# Varying a nanobody against a Dermabacter PRC-barrel protein

The target was a PRC-barrel domain-containing protein from Dermabacter: MATEVELDRLRNALVRDASGARLGKVCEIFLNDRTQKISFVTLALGPFGTREIYIPYEYIDLDESGPRTAVRREILEDAPRANGLGHLTFTQEEQLREYYESAVIADPHSSPHD

The starting binder was a nanobody (VHH) of 122 residues: EVQLVESGGRLVRTGGSLRLSCAASGFTNPILLMGWFRQAPGKEREVVAAIYMDGGETWHADSVKGRFTISRDNAKNTVYLQMNSLKPEDTAVYYCAAMAIDPRTGRLKIYWGQGTQVTVSS

In silico complex, binder last:
């Protein structure tokens, strides 16, 4: 279940990559209807925020400095578009999760195992 | 009324340089960010460079980093794009953009200029 503190810290927060570079701001926060946990957020990428993308919340690390992700900008930029307003369908969520799982595993900058 | 007026686009040879300028007028709220987009035929408009008016931090697309430099003149409410080492793939219409709160809605809005054509010949 998402807390008000967690939601407050995410609203309009600037997300940074692993190097600390600006990626974009959180626009929308999606909750799972059954668990009330955060399932996805959207990011408005770039300085003008003209590219909005969806990312599963499990790829966001929220600490004292704010939200970060180890997912590289190039992977985020290629994420499937979702045309839904206000809610993702089950199919759209599944497609997004499959994209990120696949892309993160294939990323030459990540360690596929220890 | 809000206006963004670009100038400086022309035909140049590969390896040449150009400087684009954009003068902003008519804004009632502070401009938060100014920058340049470009659109080549058949392609989507893409951001090239930006400058945050709060402190002057700059951002450049990877494709132009080291070749293009955005700057500003605070006294004239004007931004510039210095374009060096031009390549044929830089050929595009270049648009000035500014971001400010729209006083009618209270929301952030991107304002666009009319565009200036840059053509880089082989």
């Amino acid at each position: 279940m998402a807390t008000e503190v967690e939601l407050d810290r995410l609203r309009n927060a600037l997300v940074r990559d692993a190097s600390g570079a600006r990626l974009g701001k959180v626009c929308e926060i999606f909750l799972n209807d059954r668990t009330q946990k955060i399932s996805f957020v959207t990011l408005a990428l770039g300085p003008f925020g003209t590219r909005e993308i969806y990312i599963p919340y499990e790829y966001i690390d929220l600490d004292e400095s704010g939200p970060r992700t180890a997912v590289r900008r190039e992977i985020l930029e290629d994420a499937p578009r979702a045309n839904g307003l206000g809610h993702l369908t089950f199919t759209q969520e599944e497609q997004l999760r499959e994209y990120y799982e696949s892309a993160v595993i294939a990323d030459p900058h990540s360690s596929p195992h220890d | 009324e809000v206006q963004l007026v670009e100038s400086g686009g022309r035909l140049v040879r590969t390896g040449g340089s150009l400087r684009l300028s954009c003068a902003a007028s008519g804004f009632t709220n502070p401009i938060l960010l100014m920058g340049w987009f470009r659109q080549a035929p058949g392609k989507e408009r893409e951001v090239v460079a930006a400058i945050y008016m709060d402190g002057g931090e700059t951002w450049h697309a990877d494709s132009v980093k080291g070749r293009f430099t955005i700057s500003r003149d605070n006294a004239k409410n004007t931004v510039y794009l210095q374009m060096n080492s031009l390549k044929p793939e830089d050929t595009a219409v270049y648009y000035c953009a500014a971001m400010a709160i729209d006083p009618r809605t209270g929301r952030l809005k991107i304002y666009w200029g009319q565009g200036t054509q840059v053509t880089v010949s082989s």

Every structure and outcome here was computed, and none has been checked by experiment. Residues are numbered sequentially along each chain, without an antibody numbering scheme.

The site centered on a target loop carrying P47 and F48. In the starting model, the binder's L33, F37, V47, A97, M99 and I110 gathered around F48, while its L33, V47, A50 and W59 met P47. Charged residues flanked this nonpolar patch: binder E57 formed a salt bridge with target R22, in another loop, and binder D62 formed one with target R73, in a helix.

Each step made one change to the parent sequence, meaning the best design up to that point.

## Step 1: G35E

The binder's G35, in CDR1, only grazed target F48 before it was changed to glutamate. The predicted interaction lost a great deal of strength against the parent sequence, and glycine stayed.

The variant could not be placed reliably on the target, so there were no new contacts to read. Glycine has no side chain, and a charged one probably fitted poorly so close to the phenyl ring.

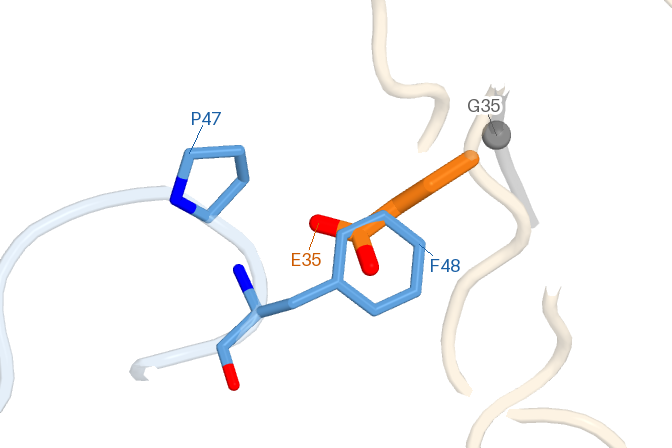
G35E laid onto the earlier design's pose, with the old residue in gray, the new side chain in orange, and target P47 and F48 in blue. Here and below, any dashes link polar atoms that lie close in one sampled model; some don't hold up in repeat predictions, and the text doesn't count them.

## Step 2: L108E

L108, in the binder's CDR3, had no consistent contact with the target. The short version for L108E: likely better binding. The variant became the parent sequence.

E108 formed a salt bridge with K25, on a target strand. Elsewhere, binder Y52 settled against target R22, binder W59 met target R73, and the backbone of binder H60 hydrogen-bonded to R73. The benefit plausibly came from giving the lysine an oppositely charged partner, perhaps helped by these other contacts.

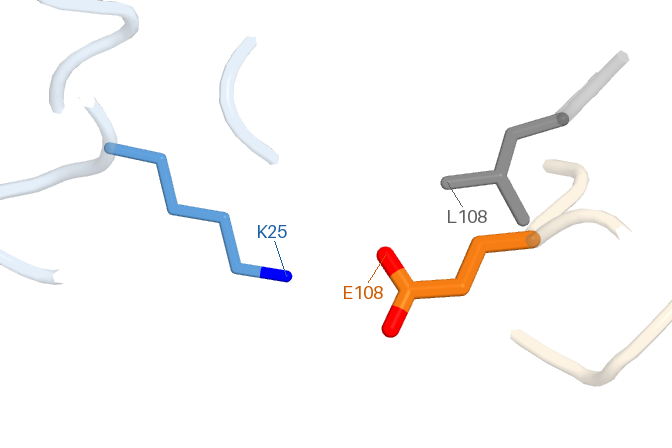
L108E with target K25.

## Step 3: L33V

The binder's L33, in CDR1, rested against target P47 and F48, and the change shortened it to valine. Put simply, L33V was predicted to make this binder stick more tightly, and it was carried forward.

V33 kept both contacts, while binder E57 now lay against target R22 and hydrogen-bonded to its backbone. A smaller nonpolar side chain may have let the neighboring CDR2 sit more snugly on the target.

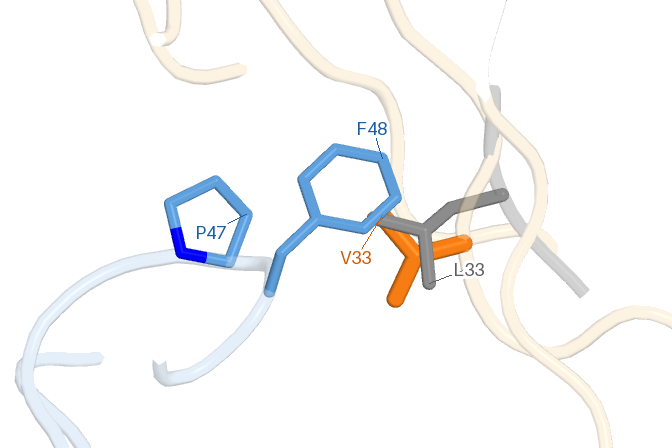
L33V with target P47 and F48.

## Step 4: D54L

In the parent sequence, D54 in CDR2 formed a salt bridge with target R22. Changing it to leucine was predicted to weaken binding, so the aspartate remained.

L54 made no lasting target contact, and the hydrogen bonds from binder E57 to target R22 and from binder H60 to target R73 disappeared. Leucine branches much as aspartate does, which points to the missing charge as the likely cause.

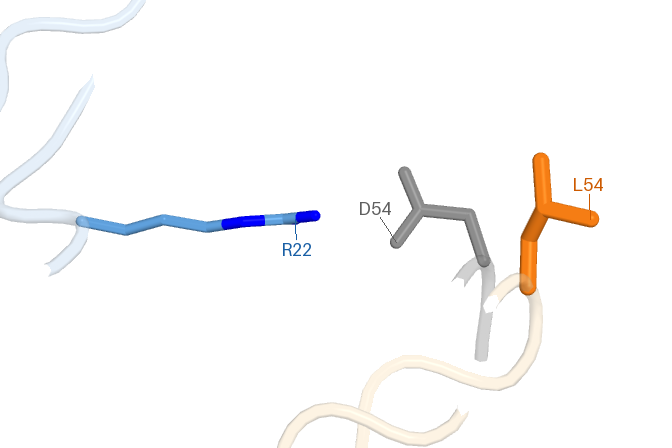
D54L with target R22.

## Step 5: G55D

Next door in CDR2, the binder's G55 had no regular partner on the target. G55D was likely an improvement, and it joined L108E and L33V in the parent sequence.

D55 formed a salt bridge with target R22, alongside the binder's D54 and E57. Arginine spreads its positive charge over a broad group that can engage several partners, which may explain why another carboxylate was welcome.

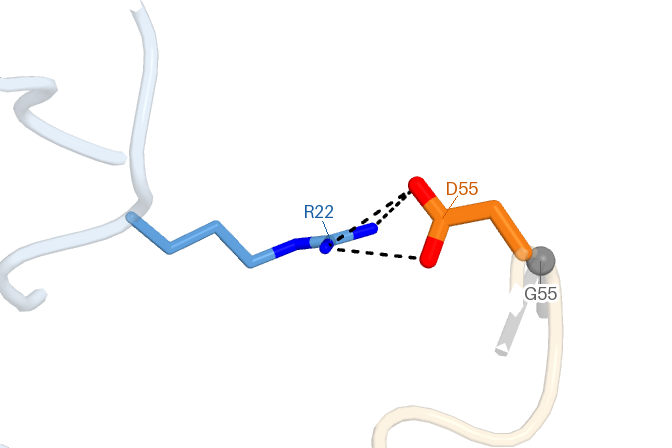
G55D with target R22.

## Step 6: D55W

This step replaced the binder's D55, now paired with target R22, with tryptophan. Modelled binding after D55W was weaker, and the change was dropped.

W55 only brushed R22, although binder D62 gained a contact with target E74. An aromatic ring can stack on arginine, but here it apparently offered little in exchange for the salt bridge.

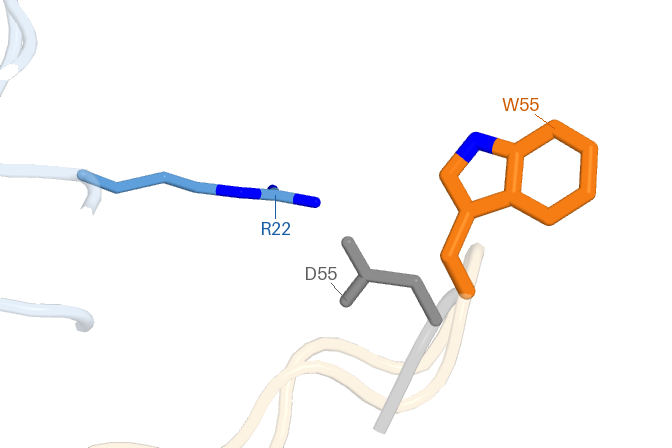
D55W with target R22.

## Step 7: D54E

The binder's D54, also bridged to target R22, was lengthened by one carbon to glutamate. The variant's predicted interaction kept about the strength of the parent sequence, which stayed as it was.

E54 still formed the salt bridge. With the negative charge preserved, the exact reach of the side chain seemed to matter little.

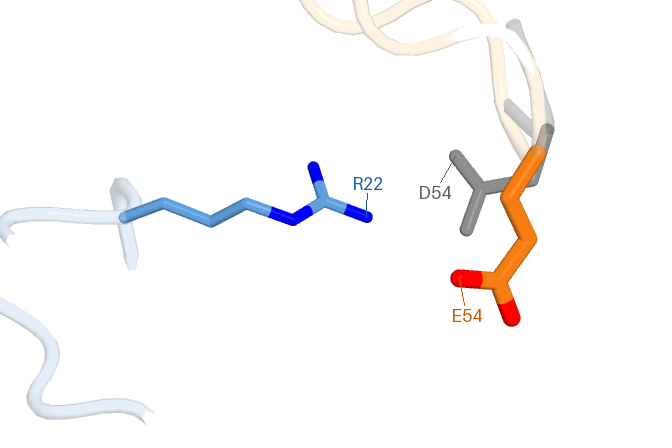
D54E with target R22.

## Step 8: W59D

W59, in the binder's CDR2, lay against both P47 and R73 of the target. The short version for W59D: likely worse binding. Tryptophan was retained.

D59 still touched P47 and made its own salt bridge with R73. However, R73 lost its salt bridge with binder D62 and its hydrogen bond with binder H60, and binder V47 lost contact with target F48. The broad ring probably supported the surrounding interface in a way that a new charge pair could not replace.

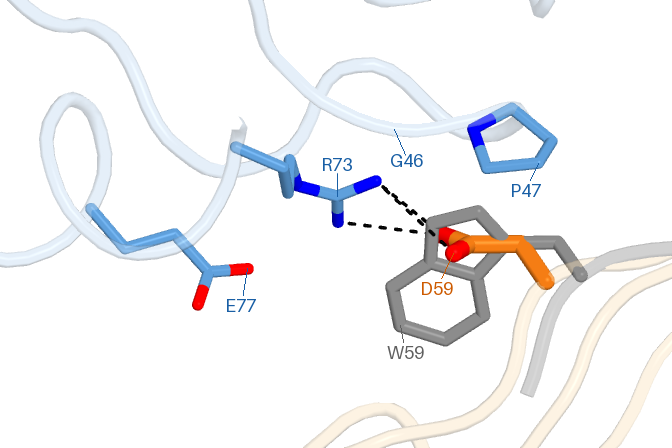
W59D with target G46, P47, R73 and E77.

## Step 9: D54F

Here phenylalanine took the place of the binder's D54, a salt-bridge partner of target R22. D54F was predicted to make the binder stick far less tightly, and it was set aside.

F54 found no stable contact with the target, and binder E57 lost its hydrogen bond to the R22 backbone. As with leucine, losing the charge was the likely problem. The contacts did not explain why phenylalanine cost so much more.

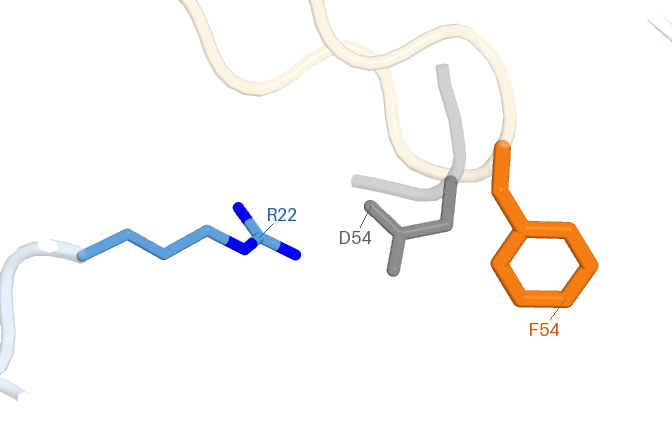
D54F with target R22.

## Step 10: D55Y

The binder's D55, with its salt bridge to target R22, was changed to tyrosine. In the computed comparison, D55Y weakened binding, leaving the parent sequence in place.

Y55 made only glancing contact with R22. Like tryptophan, this neutral ring seemed unable to make up for the attraction between opposite charges.

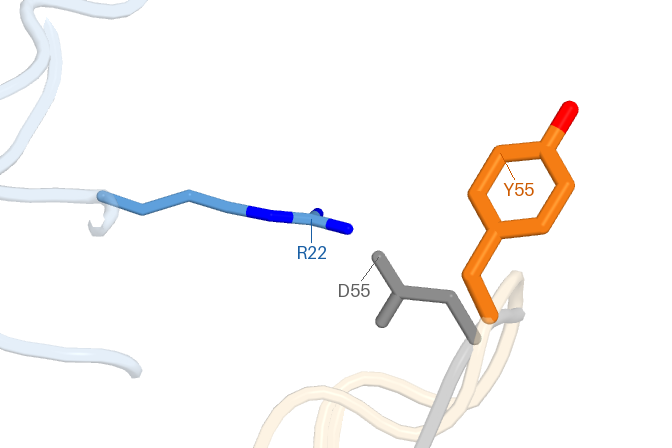
D55Y with target R22.

## Step 11: A100G

A100, in the binder's CDR3, made no persistent target contact. A100G was likely a wash, and alanine stayed.

G100 did not engage the target either. Although the adjacent binder residue M99 touched target F48, the methyl group at position 100 appeared to contribute little to the interface.

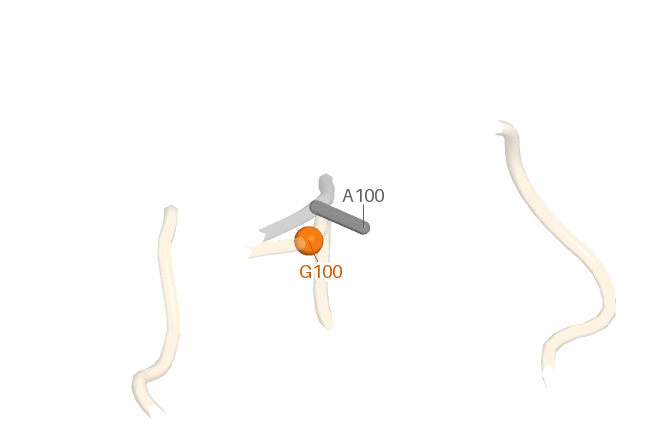
A100G, with no target residue close enough to be drawn.

## Step 12: V33P

The binder's V33, which sat against target P47 and F48, became proline. Predicted binding after V33P was about the same, so valine was kept.

P33 touched the same target residues. Proline and valine are both nonpolar and more compact than leucine, consistent with a preference for a small hydrophobic residue here.

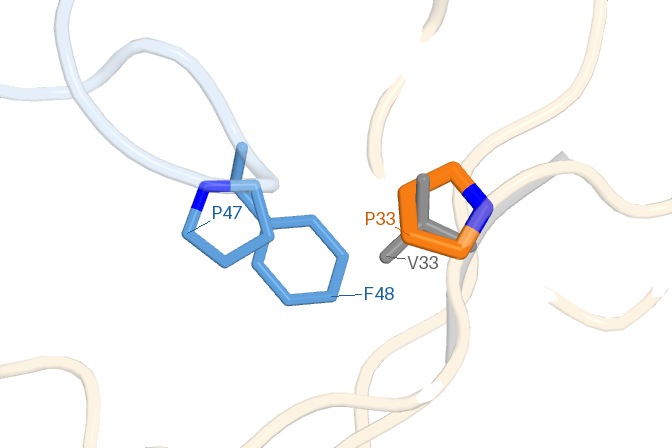
V33P with target P47 and F48.

## Step 13: D55I

Isoleucine was substituted for the binder's D55, which had been paired with target R22. The modelled interaction lost strength against the parent sequence, and the change was not kept.

I55 scarcely reached R22, and the hydrogen bond from binder E57 to that residue's backbone was lost. A branched hydrocarbon presumably had little to offer the charged end of arginine.

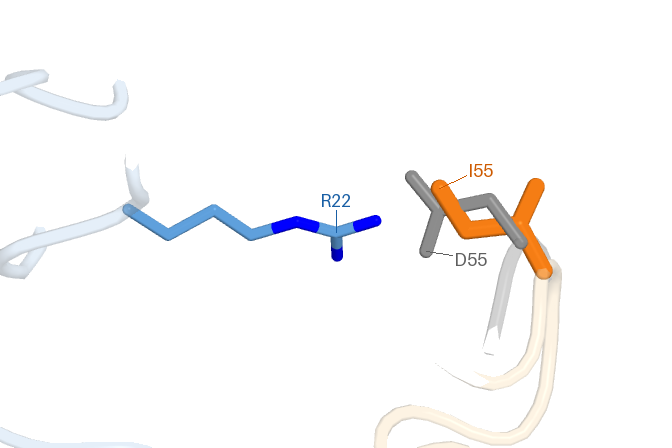
D55I with target R22.

## Step 14: D55S

This change put serine, which is small and polar, where the binder's D55 had bridged to target R22. The short version for D55S: likely worse binding. Aspartate stayed.

S55 did hydrogen-bond to R22, but binder E57 lost its bond to the R22 backbone. Since even a small hydrogen-bonding residue fell short, the charge itself was probably what counted at position 55.

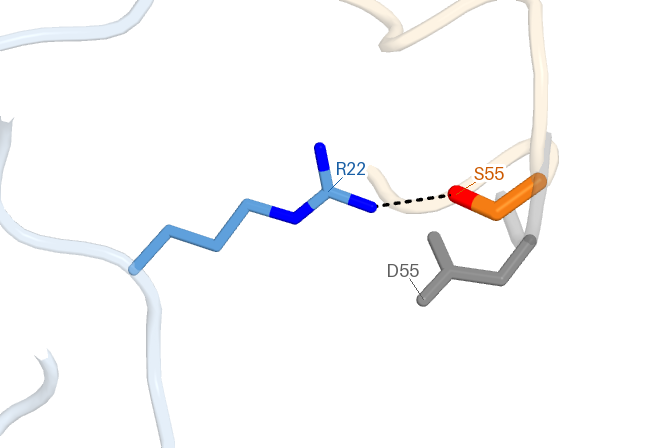
D55S with target R22.

## Step 15: G35E

The binder's G35, still in faint contact with target F48, was changed to glutamate in a parent sequence that now carried L33V, G55D and L108E. Put simply, the variant was expected to stick much less tightly, and glycine remained.

As in step 1, no trustworthy model of the complex emerged. The salt bridges added elsewhere apparently could not offset bulk and charge beside F48.

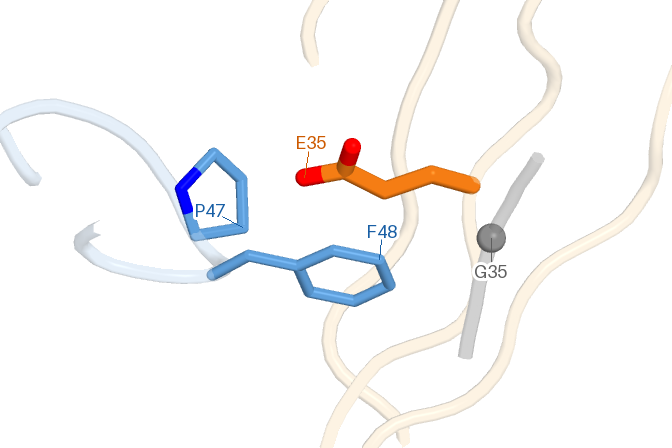
G35E with target P47 and F48.

## Step 16: Y52L

Y52, in the binder's CDR2, leaned on both R22 and P47 of the target. Y52L was predicted to weaken binding greatly and was not carried forward.

L52 only skimmed those residues. Binder E57 also lost its hydrogen bond to the R22 backbone, and binder W59 and H60 lost their contacts with target R73. The long, flat tyrosine probably linked the arginine to the nonpolar loop in a way that leucine could not.

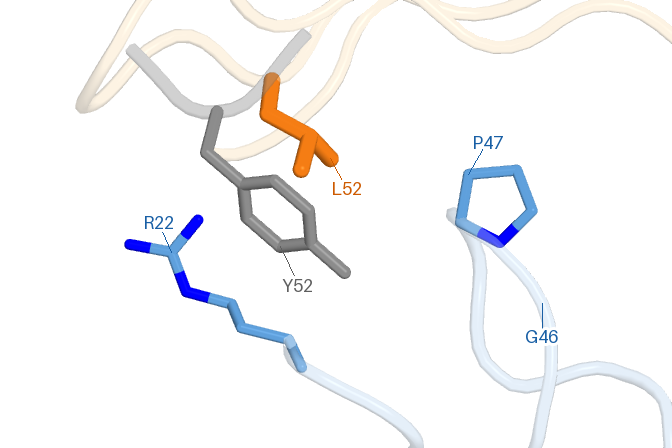
Y52L with target R22, G46 and P47.

## Step 17: M99L

M99, in the binder's CDR3, was among the side chains surrounding target F48. M99L likely made no real difference, and the parent sequence kept methionine.

L99 also rested against F48. The two residues are similar in size and both nonpolar, which seemed to be enough at this position.

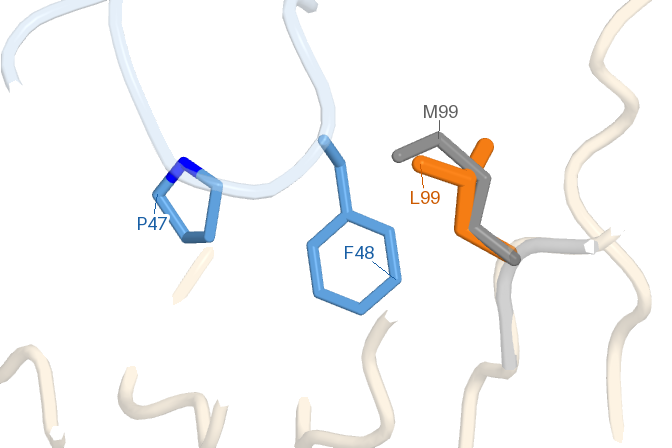
M99L with target P47 and F48.

## Step 18: Y52Q

Glutamine replaced the binder's Y52, which had spanned target R22 and P47. Computed binding after Y52Q was far weaker, so tyrosine stayed.

Q52 kept contact with R22 but not with P47, although binder V47 gained a contact with that proline. The salt bridge from binder D54 to R22 was lost, as was the hydrogen bond from binder H60 to target R73. With a polar and a nonpolar replacement both faring badly, the aromatic ring looked important, though no variant separated its role from that of the hydroxyl.

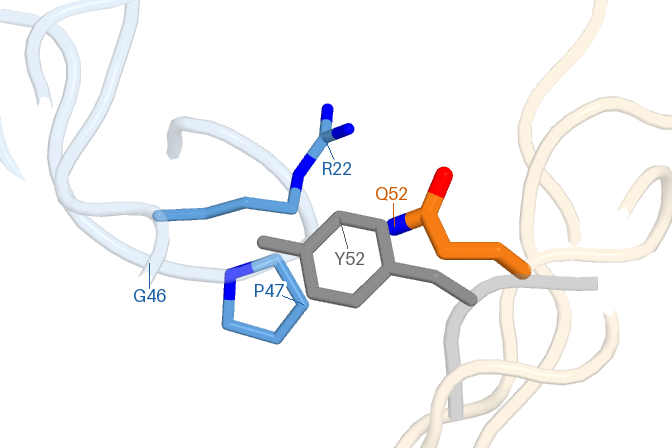
Y52Q with target R22, G46 and P47.

## The design with L33V, G55D and L108E

The best design was the one reached in step 5: EVQLVESGGRLVRTGGSLRLSCAASGFTNPILVMGWFRQAPGKEREVVAAIYMDDGETWHADSVKGRFTISRDNAKNTVYLQMNSLKPEDTAVYYCAAMAIDPRTGREKIYWGQGTQVTVSS

Its predicted binding was far better than that of the starting design, and its interface was modelled with confidence.

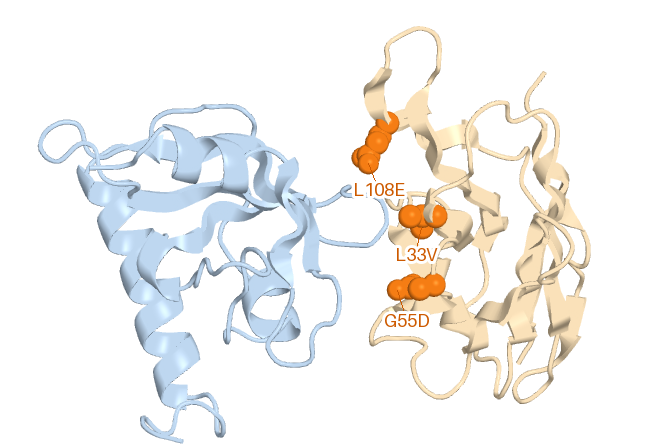
The whole final complex, with the target in pale blue, the binder in pale orange, and the side chains that differ from the start as orange spheres.

## What this target wants from a binder

The predictions favored a nonpolar cradle for the target's P47 and F48, built from the binder's V33, F37, V47, A50, A97, M99 and I110. Position 33 did best with compact valine or proline, and position 99 accepted methionine or leucine. The rest were never varied, so their roles rest on modelled contacts alone. At the cradle's edge, the predictions preferred the aromatic binder residues Y52 and W59, which reached from target P47 to R22 and R73, respectively.

Around that core, the models favored acids facing the target's basic residues. Target R22 paired with binder D54, D55 and E57, with glutamate serving about equally well at position 54. Target K25 paired with binder E108. Target R73 paired with binder D62, although that aspartate also sat near the like charges of target E74 and E77.

The changes to avoid in the binder, by these predictions, were glutamate in place of G35, uncharged residues at 54 or 55, and the smaller, nonaromatic replacements tried at 52 and 59. Added negative charge helped where it gave a previously uninvolved position a positive partner, and it hurt where it intruded on the core or displaced a well-seated ring.